The starting design is a nanobody (VHH) modelled against the transcription-repair coupling factor from Chitinophagaceae. The target sequence may represent a single domain of that protein.

Target: MELKNSFVHHVYFWLKNPESKEDLQKLVEGLQVLSVVKEIKAFHIGKPAPTNREVIDSSYAVSWLNVFETEEDERIYQSHPLHLKFIADYSMLWQKVIVYDSLQF

Starting design: QVQLVESGGGLVQAGGSLRLSCTASGYGYRPVMRAWYRQAPGKERELVAAIFSGGTIIYADSVKGRFTISRDNTKNTVSLQMDSLKPEDTAVYYCNALNIDLRERVLLVFWGQGTQVTVSS

Predicted complex (target, then binder):
């Protein structure tokens, strides 16, 4: 089934302490709270899959995939109080974050 | 590279005030958030206050009404005014920065070395 009329916001997190299971669990729990933002049409909170092809970058700790209906909904999400609170509470755990935004063709 | 230098910590009696300051140096970044965290002995590091580049401010419930975060963009400095201090506020206070790295086009997190605040009864 194809995602239609969608804006995809996909975030990859690297942790400062990548061996810390506690820090990983905290980040995942923070994302679970963040996922209640009504503008998020669908989401996925993931870890690197156990795949080994040379083109696969599995160096991240958490993958945060979001589907919005529109670019405006993603903009509302960006300034949403829950999103800002998430950043304030959990960015202490991060080493690096990379973001990929995409629109349907 | 970004470096954060804190100052202003020290010993103060309960009910007193301190002002912490943090100056960021370096080039090639755009600020997203500046924050103060604290860590008491035997406890986890916790958020005290954050200020976002868009102006939104967040405080921990335990400090609301007593602490004020502010920034001076011309000096690249974030400050924490701490009033009505309590012994429970005793901790090492850390300056924190969340930046867009303009060269790598990623978000990066930086920490200061910390400054001790001790509040005696």
């Amino acid at each position: 089934m194809e995602l239609k009329n969608s804006f995809v916001h996909h975030v990859y997190f690297w942790l400062k302490n990548p061996e810390s299971k506690e820090d990983l669990q905290k980040l995942v729990e923070g994302l679970q709270v963040l996922s209640v933002v009504k503008e998020i049409k669908a989401f996925h909170i993931g870890k690197p899959a156990p795949t080994n092809r040379e083109v696969i970058d599995s160096s991240y700790a958490v993958s945060w995939l979001n589907v919005f209906e529109t670019e405006e909904d993603e903009r509302i999400y960006q300034s949403h109080p829950l999103h800002l609170k998430f950043i304030a509470d959990y960015s202490m755990l991060w080493q690096k974050v990379i973001v990929y935004d995409s629109l349907q063709f | 590279q970004v470096q954060l230098v804190e100052s202003g910590g020290g010993l103060v009696q309960a009910g007193g005030s301190l002002r912490l300051s943090c100056t960021a140096s370096g080039y090639g970044y755009r600020p997203v958030m500046r924050a103060w965290y604290r860590q008491a002995p035997g406890k986890e590091r916790e958020l005290v206050a954050a200020i976002f580049s868009g102006g939104t401010i967040i405080y921990a419930d335990s400090v609301k009404g007593r602490f004020t975060i502010s920034r001076d963009n011309t000096k690249n400095t974030v400050s924490l005014q701490m009033d009505s201090l309590k012994p429970e506020d005793t901790a090492v206070y850390y300056c924190n920065a969340l930046n867009i790295d303009l060269r790598e086009r990623v978000l990066l997190v930086f920490w200061g070395q910390g400054t001790q605040v001790t509040v005696s009864s």

Residues are numbered sequentially along each chain, not by an antibody scheme. Every structure and every change in binding described here is computed rather than measured.

The nanobody sits across a helical patch and a neighbouring strand of the target. On the helix, binder F52, T56 and I58 of CDR2 gather around target L84, with F52 also reaching I87 and A88, and I58 reaching K85. Binder M33 of CDR1 and framework L47 also rest against A88. Framework Y37 hydrogen-bonds to the A88 backbone and joins R45 and W111 around target M92. Binder E44 forms a salt bridge with target K26, although it also lies near the negative charge of target E22.

CDR3 covers the strand and the loop leading into it. Binder L98 and V109 lean on target W94, L108 on K96, and V106 on K96 and I98. Binder L107 lies against target V97, and their backbones share a hydrogen bond. Each trial makes one or more swaps in the binder and is compared with the reference, meaning the best design so far.

The first trial is A50->V/L108->M. After these swaps, the binder is predicted to hold the target far more loosely than the starting design does. In the reference, binder A50 only grazes target A88, while L108 lies along target K96. Valine adds a branch at the first site, and methionine puts a more flexible chain at the second. The variant has no reliable modelled placement, so its new contacts are unknown and neither swap can be singled out.

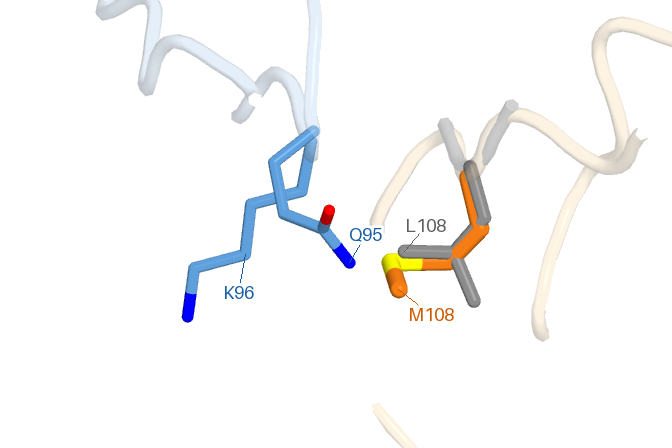
The L108->M swap beside target Q95 and K96, with the old side chain in gray, the new one in orange and target residues in blue. The close-ups each come from a single predicted structure, whose polar contacts are dashed; the text follows the consensus of the predictions, so the two can differ.

Once A50->G/F52->Y is introduced, the computed interaction weakens sharply. Binder F52 had spread its ring over target L84, I87 and A88, and the variant finds no convincing fit. Tyrosine adds a hydroxyl that may be hard to accommodate on this nonpolar patch, while glycine removes a methyl group and loosens the backbone. Either could be responsible.

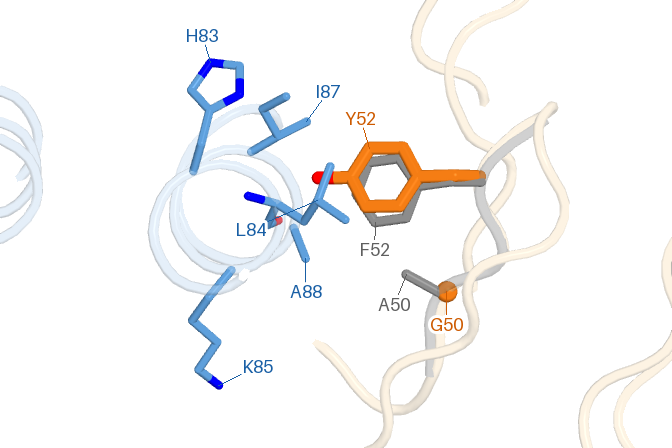
A50->G/F52->Y laid onto the earlier design's pose, with target H83, L84, K85, I87 and A88.

As long as I100->T is included, the binder is expected to outbind the reference. Neither the old nor the new side chain at this CDR3 position keeps a steady contact with the target, and elsewhere binder F52 loses its contact with target A88. The contacts therefore do not explain the gain, though a small polar residue may suit the loop better. The design with T100 becomes the reference.

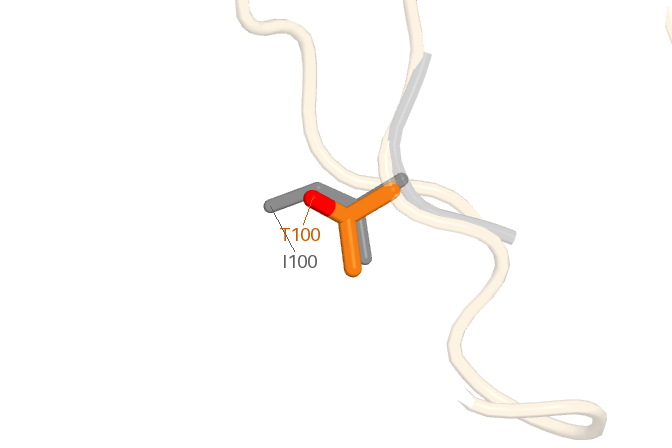
The I100->T swap, with no target residue near enough to be drawn.

After V106->W/L107->Y, the modelled grip on the target is much looser. In the new reference, binder V106 touches target I98, and L107 pairs with the backbone of target V97. With two large aromatic residues side by side, no dependable complex emerges. Crowding along the strand is a plausible cause, but the trial cannot assign it to either ring.

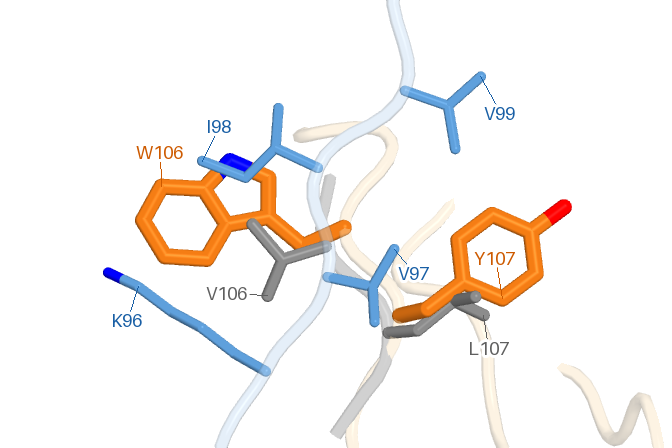
V106->W/L107->Y beside target K96, V97, I98 and V99.

Once I58->K/L107->Y is in place, predicted binding falls steeply. Binder I58 had offered a compact nonpolar surface to target L84, whereas lysine brings a positive charge that might be unwelcome near target K85. That remains a guess, because the variant cannot be placed with confidence and the residue facing target V97 changes too.

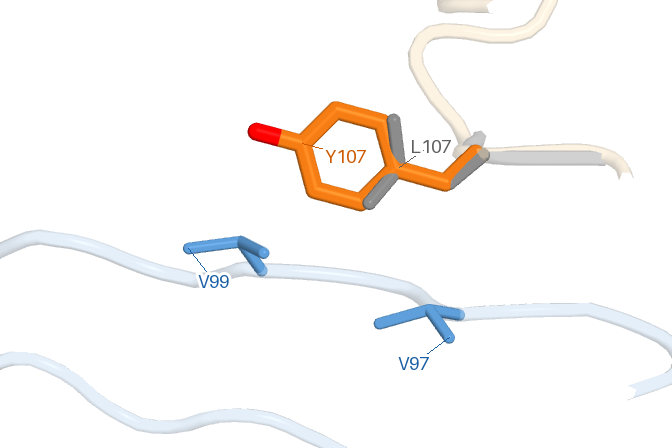
The L107->Y swap with target V97 and V99.

With I58->P/L108->Q included, the binder is expected to fall far short of the reference. The original residues rest on target L84 and K96 respectively, and no trustworthy arrangement is found for their replacements. Proline restricts the backbone and removes its amide hydrogen, while glutamine makes a nonpolar side chain polar. The helix and strand contacts may both suffer.

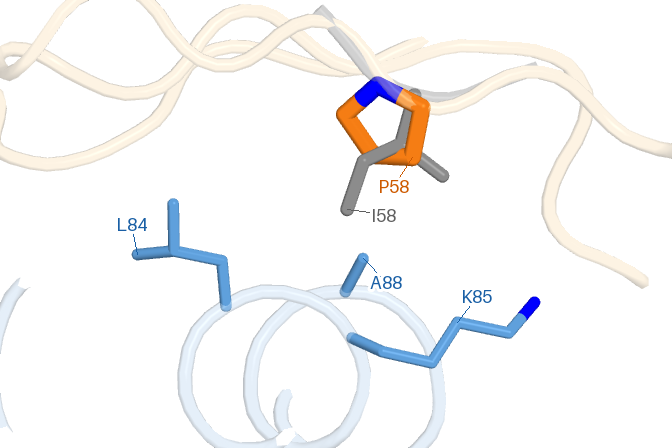
I58->P laid onto the earlier design's pose, near target L84, K85 and A88.

After L107->Y/V109->T, the binder is predicted to hold on more loosely than the reference. Binder Y107 keeps both the backbone hydrogen bond and the packing that leucine had with target V97. Binder T109 gives up valine's packing on target W94 and instead hydrogen-bonds to target K16 and the W94 backbone.

The visible change is thus at position 109, although the trial does not isolate it. Polar groups must shed water to pair with each other, so new hydrogen bonds may not repay the loss of a nonpolar contact.

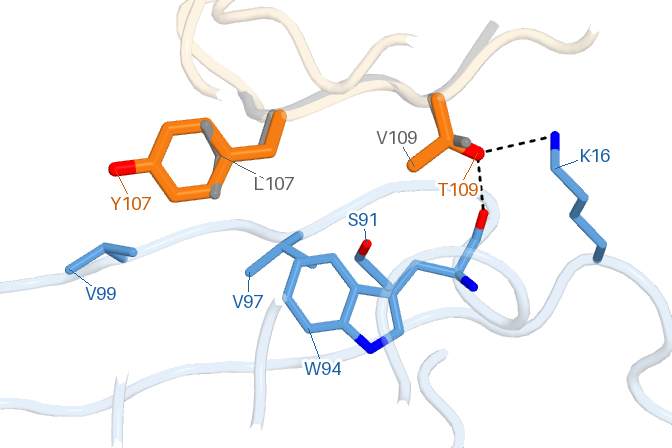
L107->Y/V109->T with target K16, S91, W94, V97 and V99.

Once A50->V is introduced by itself, the computed interaction weakens greatly. Alanine's light touch on target A88 gives way to a model with no settled binding position. This swap alone is enough to produce a loss like that of the first trial, which leaves the effect of L108->M unknown. A faint contact need not mean spare room, and this position may depend on alanine's particular size and shape.

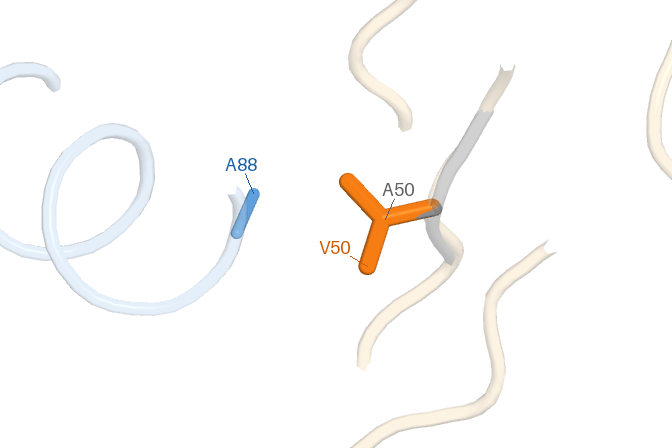
A50->V laid onto the earlier design's pose, beside target A88.

As long as it carries L98->P/L108->I, the binder is predicted to underperform the reference by a wide margin. The two leucines had lain against target W94 and K96, and the variant's placement is too uncertain to read. Losing leucine's reach toward W94 could matter, as could proline's rigid backbone or isoleucine's branch close to the main chain.

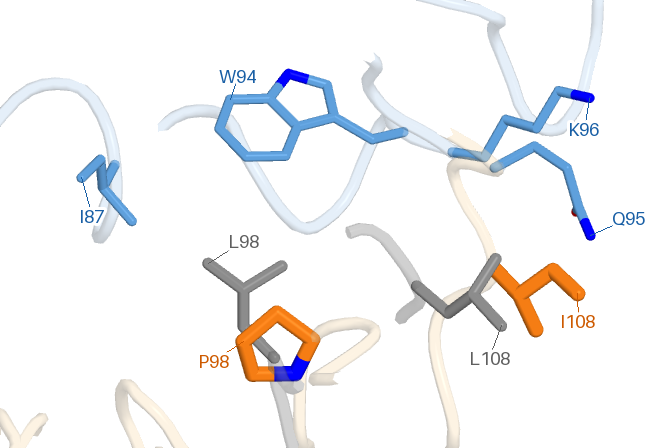
L98->P/L108->I laid onto the earlier design's pose, with target I87, W94, Q95 and K96.

After I58->L, the modelled hold is about as tight as that of the reference. Isoleucine's packing against target L84 becomes a set of glancing contacts with L84, K85 and A88. The position apparently accepts another nonpolar side chain of the same size. With no clear gain, the reference keeps I58.

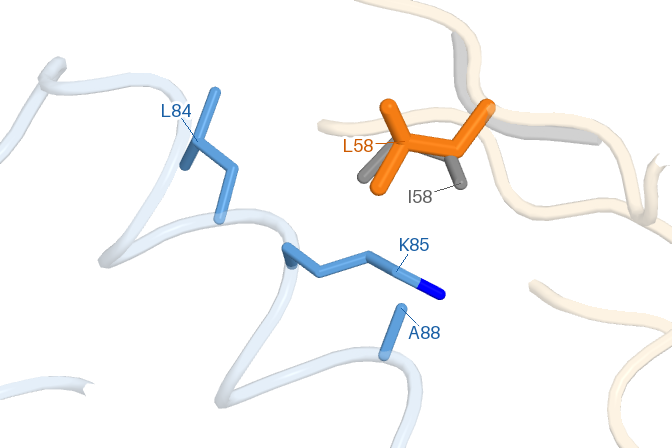
The I58->L swap with target L84, K85 and A88.

Once L98->T is made, the predicted interaction becomes far weaker, and no credible bound arrangement remains. Threonine is shorter and more polar than leucine, so it probably cannot cover target W94 in the same way. This single swap shows that binder position 98 matters in the model, and the same reading fits the earlier trial with proline there.

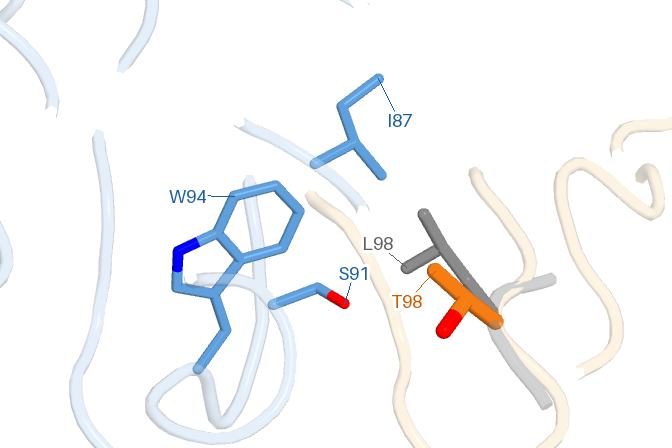
L98->T laid onto the earlier design's pose, with target I87, S91 and W94.

With F52->L/V109->Y included, the binder is expected to trail the reference badly. One swap removes the aromatic ring that lies on target L84 and I87, while the other puts a large ring where a small valine meets target W94. The new contacts cannot be established. Poorer coverage of the helix and crowding at W94 are both reasonable suspects.

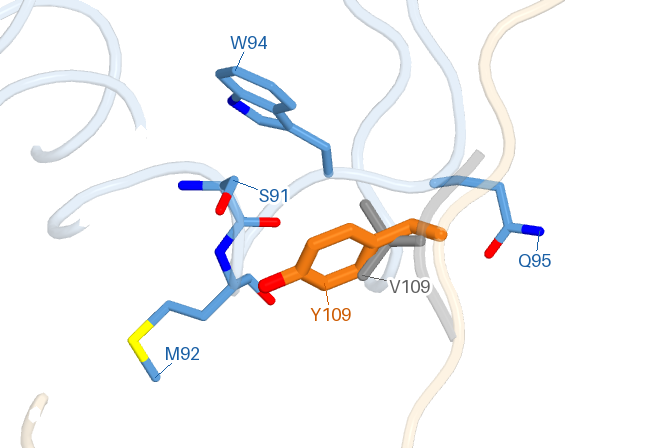
V109->Y laid onto the earlier design's pose, with target S91, M92, W94 and Q95.

After T56->G/V106->P, the computed hold on the target is far looser, with no well-defined complex. Glycine removes the side chain that touched target L84. Proline replaces the valine that touched target I98, and it may also distort the backbone just before the binder pairs with target V97. The two effects cannot be separated here.

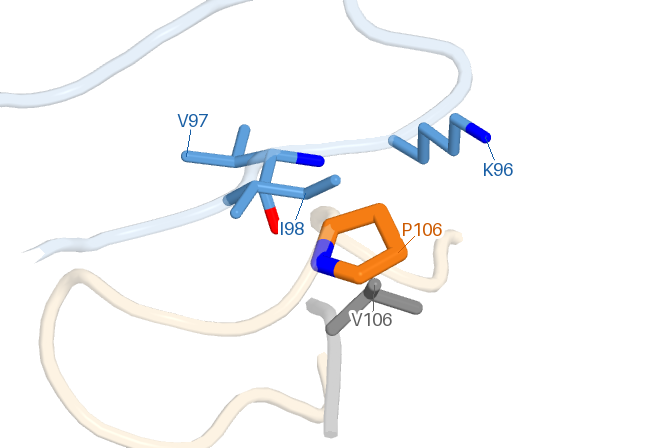
V106->P laid onto the earlier design's pose, beside target K96, V97 and I98.

Once L107->P is introduced, the modelled interaction weakens drastically. Binder L107 had both packed against target V97 and hydrogen-bonded to it through the main chain. The variant gives no reliable structure, but chemistry suggests a cause: proline has no amide hydrogen to donate and fits poorly into paired strands, so it probably disrupts this backbone pairing.

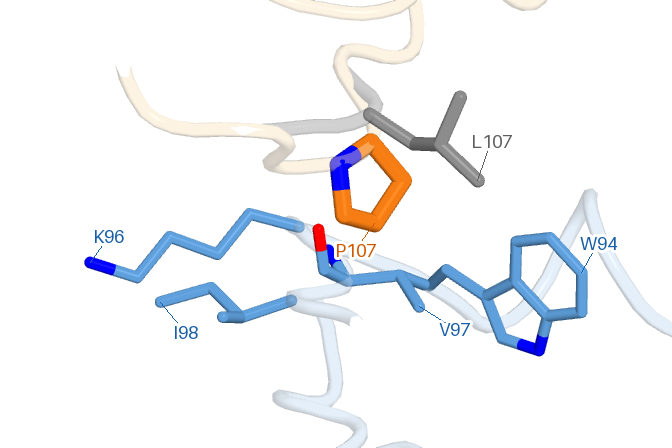
L107->P laid onto the earlier design's pose, with target W94, K96, V97 and I98.

As long as A50->P/I58->L is included, the binder is predicted to do far worse than the reference. Binder P50 now presses on target A88, L58 meets target L84 and K85, and binder F52 regains A88 while M33 loses it. These contacts alone hardly explain so large a drop. Since I58->L was about neutral by itself, suspicion falls on the proline or the combination, perhaps through strain in the binder's own strand.

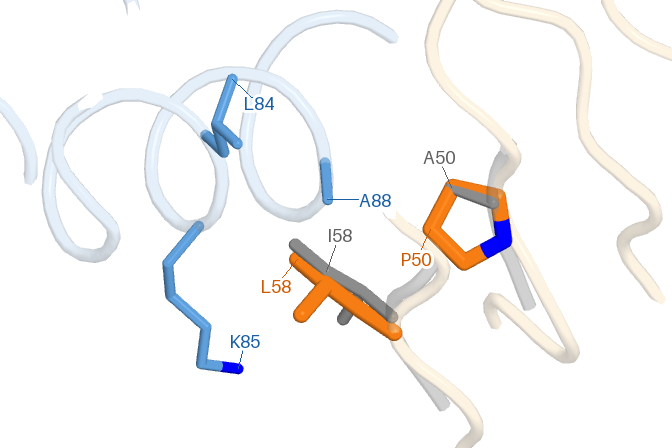
A50->P/I58->L with target L84, K85 and A88.

After L102->E/V106->A, the binder is predicted to hold the target more tightly than the reference does. Binder position 102 has no lasting target contact as either leucine or glutamate. At position 106, valine's contact with target I98 gives way to alanine's contact with target K96.

A small side chain with an ordinary backbone may settle more easily along the strand, which would fit the losses in trials with tryptophan or proline here. Glutamate may also suit a loop position away from the interface. Neither swap is tested alone, and both join T100 in the new reference.

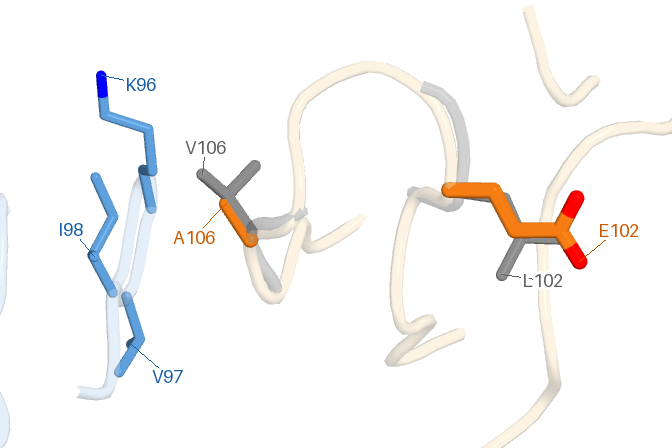
L102->E/V106->A with target K96, V97 and I98.

Once V32->Y/L107->Y is introduced, the computed interaction strengthens. Binder V32 had no stable contact with the target, but the longer tyrosine reaches target I87. Binder M33 now touches I87 as well, and Y37 gains a hydrogen bond to target S91. Binder Y107 preserves the packing and backbone bond with target V97.

The new contacts all lie on the helix, and L107->Y appeared earlier only in losing pairs, so Y32 is a plausible source of the gain. No variant isolates it, however, and both swaps are carried forward.

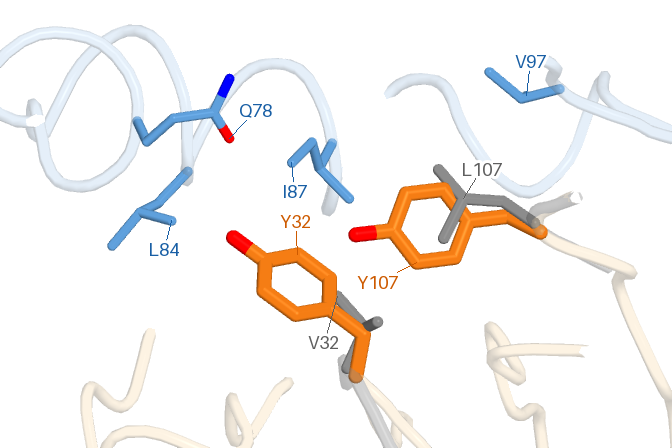
V32->Y/L107->Y with target Q78, L84, I87 and V97.

The best design overall carries V32->Y/I100->T/L102->E/V106->A/L107->Y. It is predicted to bind far better than the starting design, and its interface is modelled with confidence. That interface also includes a backbone hydrogen bond between binder V109 and target Q95.

Final design: QVQLVESGGGLVQAGGSLRLSCTASGYGYRPYMRAWYRQAPGKERELVAAIFSGGTIIYADSVKGRFTISRDNTKNTVSLQMDSLKPEDTAVYYCNALNTDERERAYLVFWGQGTQVTVSS

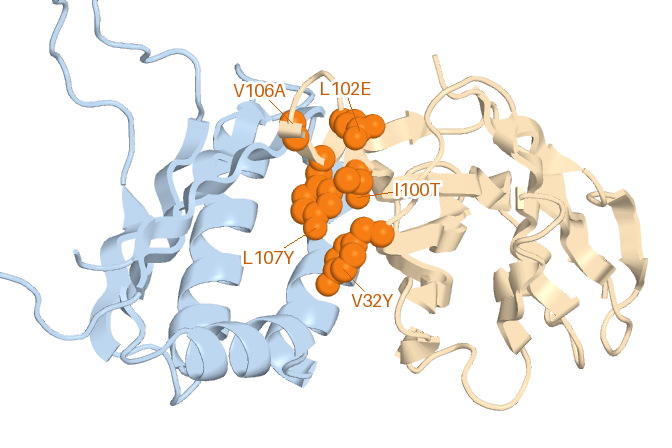
The whole final complex, with the target in pale blue, the binder in pale orange and side chains that differ from the start as orange spheres.

Against this target, the predictions favor a binder that covers the helix with largely nonpolar side chains while pairing its CDR3 backbone with the strand. Around target L84, I87 and A88, they favor aromatic residues at binder positions 32 and 52, isoleucine or leucine at 58, and alanine at 50. Binder M33 and framework Y37, E44, R45, L47 and W111 contact the target in both the starting and final designs, but alternatives to them are untested.

Along the strand, the predictions favor leucine at binder position 98 and valine at 109 against target W94, with a small residue at 106 and leucine retained at 108 beside target K96. Position 107 can carry leucine or tyrosine, both of which preserve the backbone bond to target V97. Polar residues are favored at binder positions 100 and 102, away from direct contact.

The clearest things to avoid, each shown by a single swap, are valine at binder position 50, threonine at 98 and proline at 107. With less certainty, the paired swaps also argue against proline or glycine elsewhere in the interface, bulky rings at 106 or 109, and trading nonpolar packing on target W94 for hydrogen bonds.